Scientist: The target is AT5g54940/MBG8_21, from Pentapetalae: MVELDIQIPSAYDPFAEAKDSDAPGAKENIHIRIQQRNGKKSLTTVQGLKKEYSYERILKDLKKDFCCNGNVVQDKELGKIIQLQGDQRKKVSQFLVQTGIAKKDQIKIHGF

The starting minibinder is: DELIGIWYRDDYDDRGRLLRYYFTLYRDSNGEQWIRIRMVDADGNSWSRTFFVGPSDEDWYNYLKLWFDDDDLVVYRIQ

Computed backbone of the complex, before any changes:
């Protein structure tokens, strides 16, 4: 069974759910999302890390540990986000907890 | 805001259906450049996100290469 490609519309908006996370008490949540770009290529995004963290240092560690390309970008509405090539959702979640950057209950994984 | 240009690129999903990307580069009133990435699929559904890009003439293209993970990315100007 092909997991994601069968169940996700081609025009899936990976950020539509972020609007619900702006509710009171959700400001500390970290959102990990997946976005299909073409064919079977996907992009993992990480939103909501506190701004005192060096996103560039975190990205460097993620790229090294996951052996993937990535970028730190400034989204006009969402602020700084980390973009990683491939479906890195589980690995990012584990990294953030193991390094103490986030608690498990702060992390919301989308796309499942 | 000042429109600098609009480009497009046709891509395809894993079932071979068209994904049409539009890239709108503009400069805001502070002189900072932004690129809107819009995708429209074969059914007419769409999404868009807007990202800051640097001030250089090639910063938007370098950003798109990273976004698509494609050093040889080809886009076509339409405006």
């Amino acid at each position: 069974m092909v997991e994601l490609d069968i169940q996700i519309p081609s025009a899936y908006d990976p950020f539509a759910e972020a609007k619900d996370s702006d509710a009171p008490g959700a400001k500390e949540n970290i959102h990990i999302r997946i976005q299909q770009r073409n064919g079977k290529k996907s992009l993992t995004t990480v939103q909501g890390l506190k701004k005192e963290y060096s996103y560039e240092r975190i990205l460097k560690d993620l790229k090294k540990d996951f052996c993937c390309n990535g970028n730190v970008v400034q989204d006009k509405e969402l602020g700084k986000i980390i973009q990683l090539q491939g479906d890195q959702r589980k690995k990012v979640s584990q990294f953030l907890v193991q390094t103490g950057i986030a608690k498990k209950d702060q992390i919301k994984i989308h796309g499942f | 805001d000042e429109l600098i240009g609009i480009w497009y690129r046709d891509d395809y999903d894993d079932r071979g259906r068209l994904l049409r990307y539009y890239f709108t580069l503009y400069r805001d009133s502070n002189g900072e450049q932004w690129i809107r990435i819009r995708m429209v699929d074969a059914d007419g559904n769409s999404w868009s996100r807007t990202f800051f890009v640097g001030p250089s003439d090639e910063d938007w293209y370098n950003y798109l290469k990273l976004w698509f993970d494609d050093d040889d990315l080809v886009v076509y100007r339409i405006q």

Colleague: All structures and outcomes here come from computed predictions, not measurements.

Scientist: Would the binder bind better or worse after L19V, in its second strand?

Colleague: Far worse, by prediction. L19 only grazes target S10, R37 and N38, yet valine leaves no reliable pose. Such faint contacts don't explain the drop.

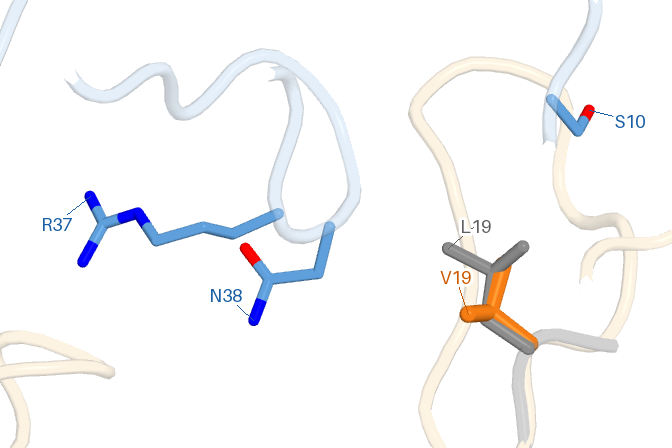
Binder L19V overlaid near target S10, R37 and N38, with the old side chain gray, the new orange and target residues blue. In every panel, a dashed line is a polar contact in that particular model; the text follows the consensus of the predictions, so the two can differ.

Scientist: How does D13A, in the binder's first strand, affect the bound state?

Colleague: It is predicted to be greatly destabilised. The aspartate just brushes target S10, Q36 and G39, so why alanine leaves the placement uncertain is unclear.

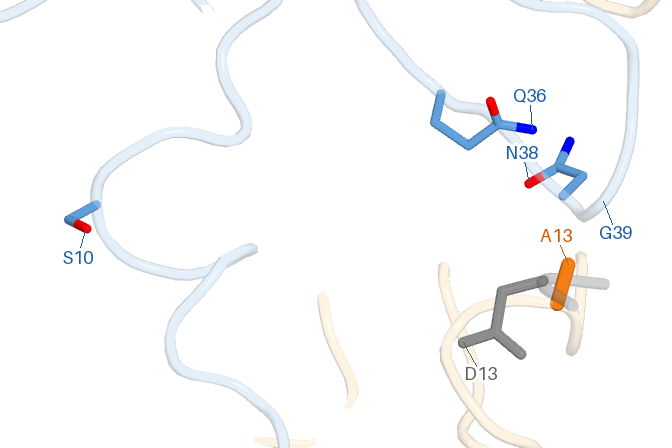
Binder D13A near target S10, Q36, N38 and G39.

Scientist: Up, down or flat: where does binding go with R49V, in the fourth strand?

Colleague: Far down, in the prediction. R49 forms salt bridges with target D75 and E77 and rests against F15 and L78. Valine lacks both charge and reach, which may be why no convincing complex emerges.

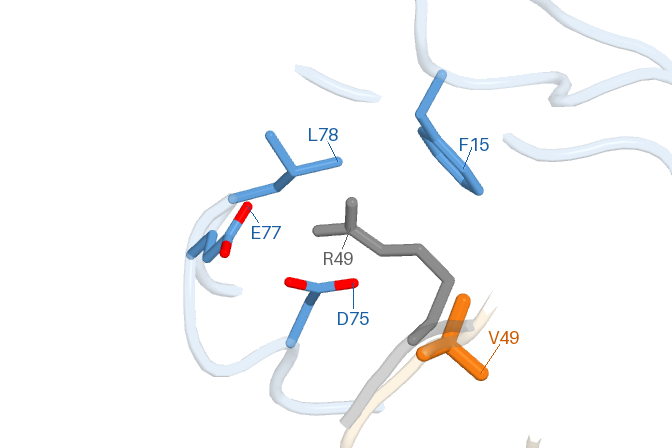
Binder R49V overlaid near target F15, D75, E77 and L78.

Scientist: How does F51Q, on that same strand, alter the interaction?

Colleague: The modelled interaction is greatly diminished. F51 lies against target V73 and D75, while glutamine gives no dependable pose. A flexible amide probably covers the hydrophobic valine poorly.

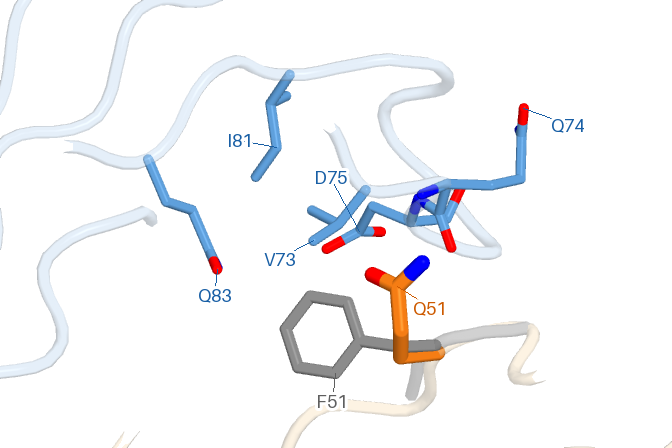
Binder F51Q overlaid near target V73 and D75.

Scientist: Does binding shift with T50S, between those positions?

Colleague: Predicted binding shifts upward, making this the working design. Serine keeps threonine's backbone hydrogen bond and packing with target K76. The binder repositions, and its W34 gains contact with target Q74. Losing the methyl may allow that adjustment.

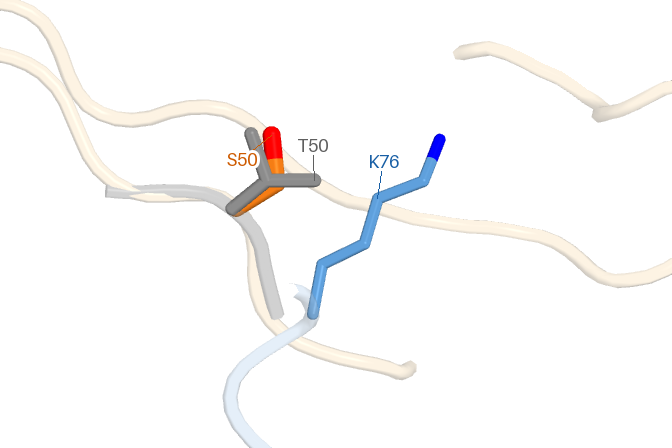
Binder T50S beside target K76, with the old binder overlaid on the new pose.

Scientist: Is Y12F, in the binder's first strand, likely to strengthen binding?

Colleague: No, it is expected to weaken it sharply, leaving no reliable pose. The tyrosine pairs with target G39 through backbone atoms, which doesn't explain why its hydroxyl would matter.

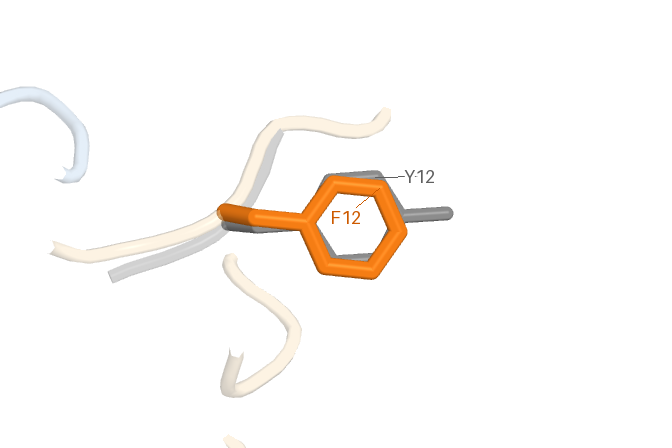
Binder Y12F overlaid on the earlier pose, with no target residue close enough to draw.

Scientist: Better or worse with Y63N, in the binder's helix?

Colleague: Much worse, as modelled. Y63 touches target V73 and hydrogen-bonds to Q83. Asparagine is probably too short to do both, and the design cannot be placed with confidence.

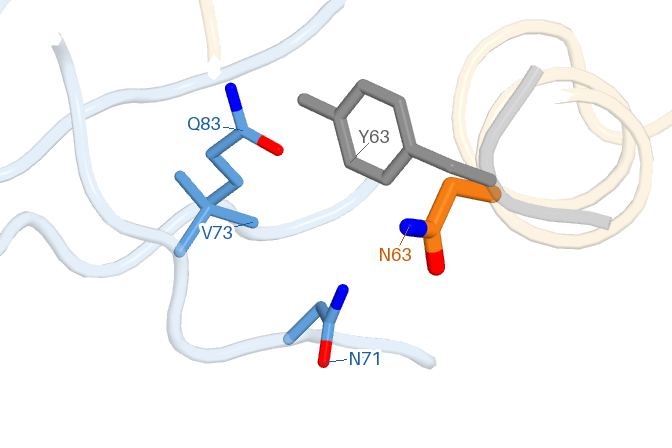
Binder Y63N overlaid near target N71, V73 and Q83.

Scientist: What does F51Y do to the bound state?

Colleague: The computed bound state is stabilised, and the working design takes F51Y. Tyrosine retains the packing against target V73 and D75, while binder D41 gains contact with target A11. Given glutamine's result, the ring seems important, though the contacts show no role for the added hydroxyl.

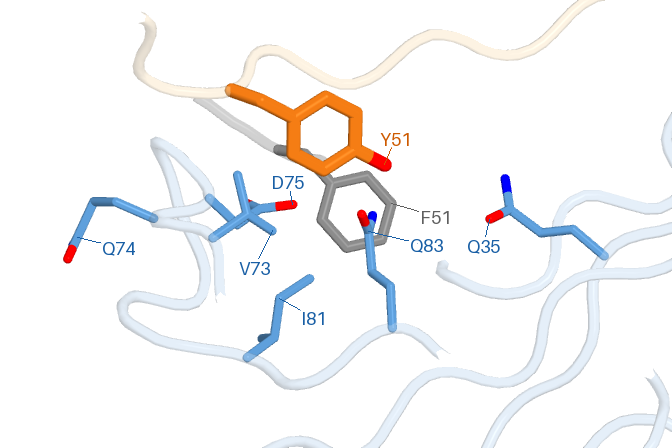
Binder F51Y near target V73, D75 and Q83.

Scientist: Up, down or flat for D1S, at the binder's amino terminus?

Colleague: Steeply down, by prediction. D1 hardly meets target K76, yet serine yields no trustworthy pose. Lost charge attraction is possible, but the contacts don't settle it.

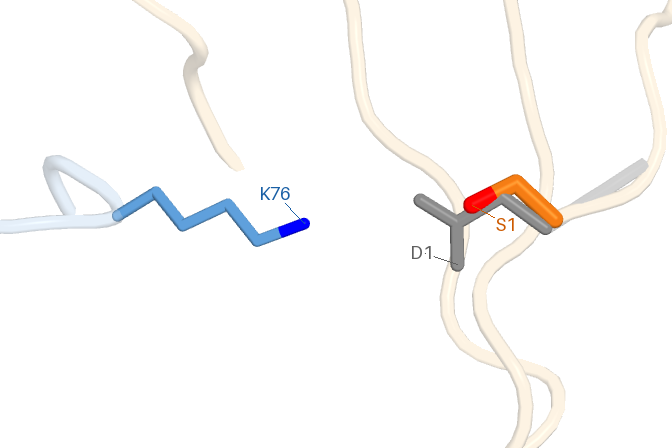
Binder D1S overlaid near target K76.

Scientist: How does W67F, in the helix, alter the interaction?

Colleague: The predicted interaction is about the same, so W67 stays. Both rings lie against target R37 and L43, with backbone hydrogen bonds to R37 and Q85. The smaller aromatic apparently suffices.

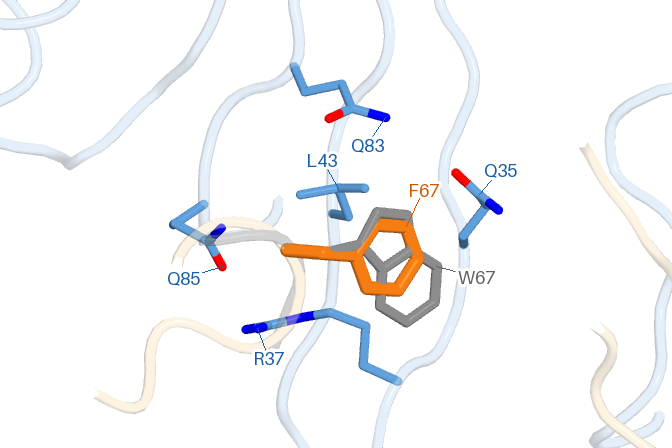
Binder W67F near target R37, L43 and Q85.

Scientist: How does binding shift, if at all, with neighbouring L66F?

Colleague: It shifts upward in the prediction, and L66F joins the working design. Leucine offers only a backbone hydrogen bond to target Q85. Phenylalanine keeps it and spreads across L43, N69, G70, N71, Q83 and Q85. Binder D69 gains a backbone bond to target K41, while binder W67, F68 and D69 lose bonds to target Q85, R37 and N69, respectively. The broader packing seems to outweigh those losses.

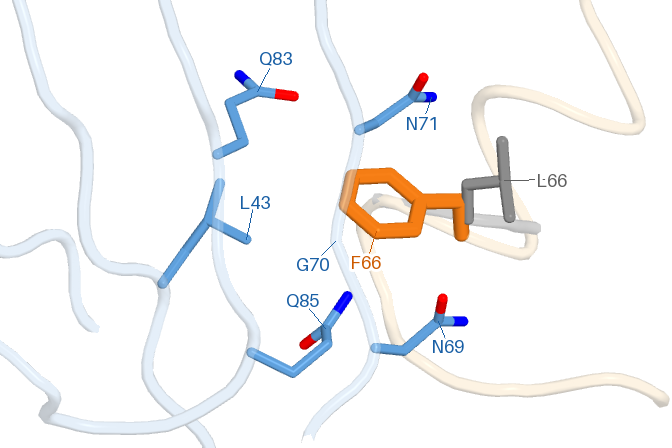
Binder L66F among target L43, N69, G70, N71, Q83 and Q85.

Scientist: Is F66H likely to strengthen binding?

Colleague: No, predicted binding is far weaker. Histidine still meets target G70 and N71 and adds a hydrogen bond to Q83, but loses packing with L43, N69, Q83 and Q85. The polar bond seems a poor substitute for that coverage.

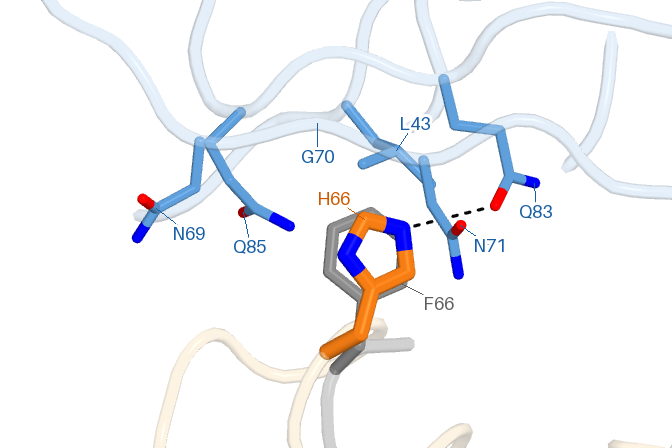
Binder F66H near target G70, N71 and Q83.

Scientist: Would binding be better or worse after W67E?

Colleague: Far worse, as computed. Tryptophan covers target Q35, R37 and L43, whereas glutamate produces no credible pose. Despite the nearby arginine, this patch appears to prefer a ring to a negative charge.

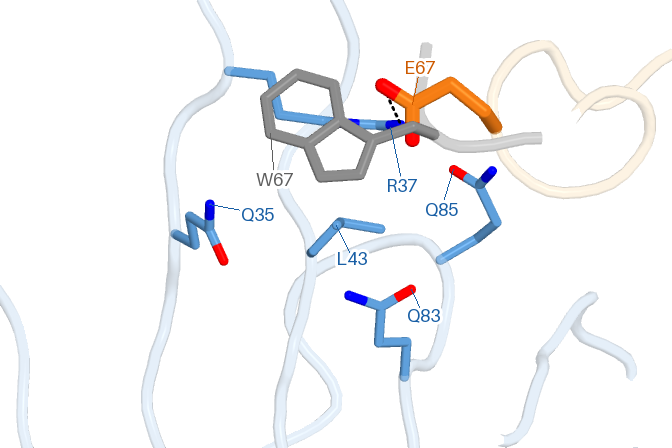
Binder W67E near target Q35, R37 and L43.

Scientist: How would you characterise the bound state with binder D13E?

Colleague: Strongly destabilised, the prediction says, with the placement uncertain. Aspartate only skims target S10 and G39, so contacts explain little. Since glutamate keeps the charge and alanine also fares badly, aspartate's particular geometry may matter.

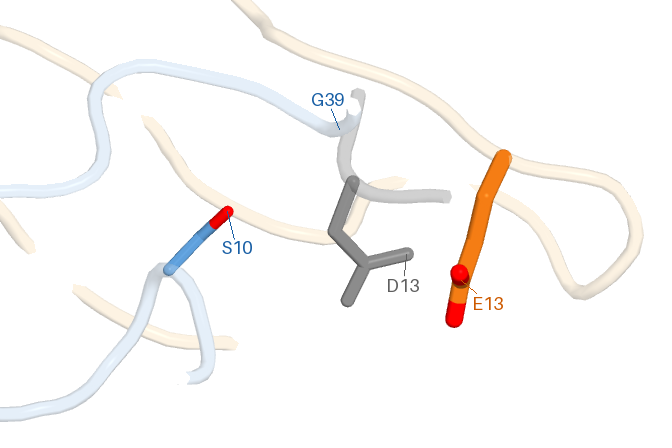
Binder D13E overlaid near target S10 and G39.

Scientist: Up, down or flat with R49W?

Colleague: Sharply down, as modelled. Tryptophan touches target Q35, giving up the D75 and E77 salt bridges and the packing around F15 and L78. The binder moves, losing contacts with target S10, A11 and D13. As with valine, a hydrophobic side chain apparently cannot replace arginine.

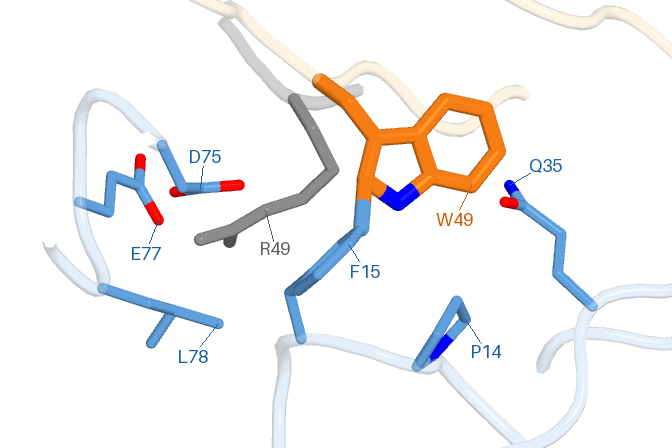
Binder R49W near target F15, Q35, D75 and E77.

Scientist: What does F66R do to the interaction?

Colleague: It greatly diminishes the predicted interaction. Arginine hydrogen-bonds to target N71, but its packing shrinks to that residue. Binder W67 and D69 regain bonds to target Q85 and N69, apparently too little to replace phenylalanine's broad face.

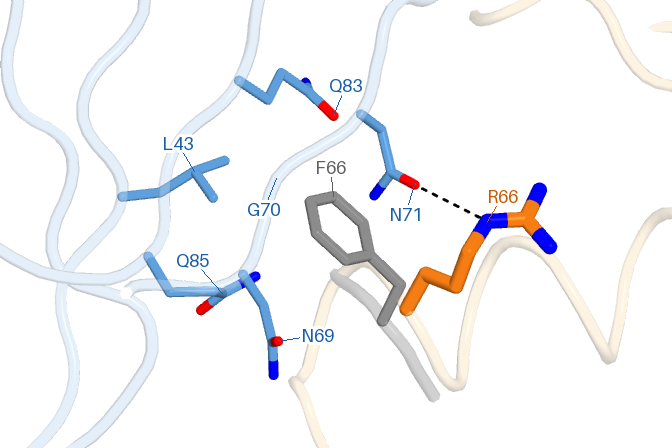
Binder F66R near target N69, N71 and Q85.

Scientist: Does binding shift with M39T, in the third strand?

Colleague: No real shift is predicted, so M39 stays. Methionine touches target A11, while threonine makes no lasting contact. Other contacts may compensate: binder W47 reaches A11, and at target K76 a salt bridge from binder D28 replaces a hydrogen bond from binder Y26.

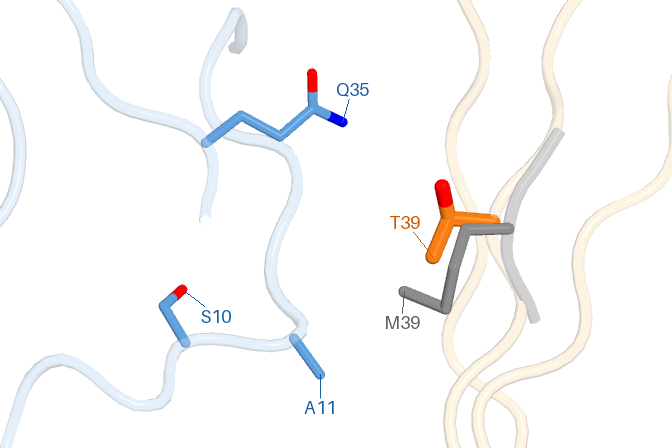
Binder M39T near target S10, A11 and Q35.

Scientist: Is W47R, in the fourth strand, likely to strengthen binding?

Colleague: No, it is expected to weaken it. Tryptophan rests on target D13, P14 and Q35, while arginine meets only F15. Binder L19 and D41 also lose hold of target S10 and A11, suggesting the broad ring helps seat this loop.

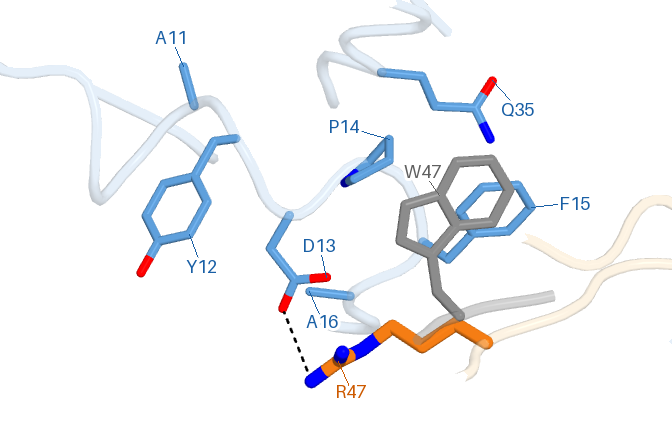
Binder W47R near target D13, P14, F15 and Q35.

Scientist: Better or worse after F52N, further along that strand?

Colleague: Far worse, by prediction. Asparagine keeps the backbone pairing and packing with target Q74, but the binder shifts, and its D14, L19 and D41 lose contact with target G39, S10 and A11. The ring may help hold the overall orientation.

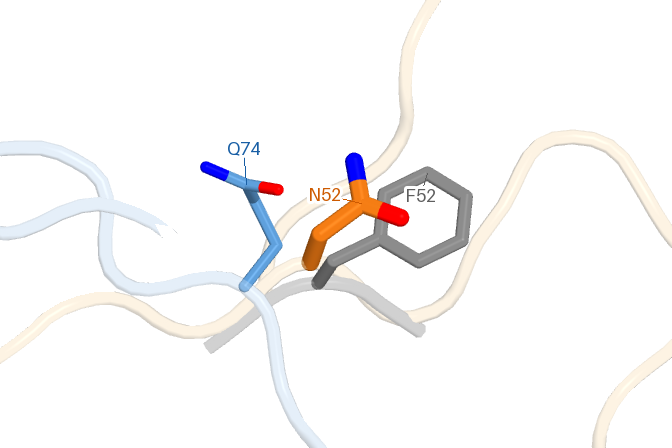
Binder F52N beside target Q74, with the old binder overlaid on the new pose.

Scientist: Which design comes out best overall?

Colleague: The one carrying T50S, F51Y and L66F, which ranks far above the start and has a confidently predicted interface: DELIGIWYRDDYDDRGRLLRYYFTLYRDSNGEQWIRIRMVDADGNSWSRSYFVGPSDEDWYNYLKFWFDDDDLVVYRIQ

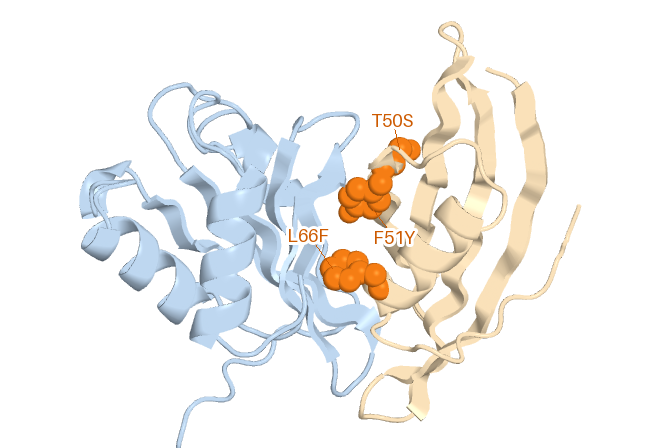
The final complex, with the target pale blue, the binder pale orange and the changed side chains as orange spheres.

Scientist: So what does this target want from a binder?

Colleague: The predictions favor a binder strand whose S50 and F52 pair with the backbone of target K76 and Q74. Along it, they favor arginine at 49 for target D75 and E77, tryptophan at 47 against target P14, and an aromatic at 51, preferably tyrosine, over target V73. In the binder's helix, they favor Y63 reaching target Q83, phenylalanine at 66 spanning the patch around target G70, and tryptophan or phenylalanine at 67 against target R37 and L43.

They disfavor trading those rings for charged or smaller polar side chains, even when a hydrogen bond is gained, and making position 49 hydrophobic. Binder position 39 tolerates threonine, but binder D1, Y12, D13 and L19 are best kept, however modest their contacts look.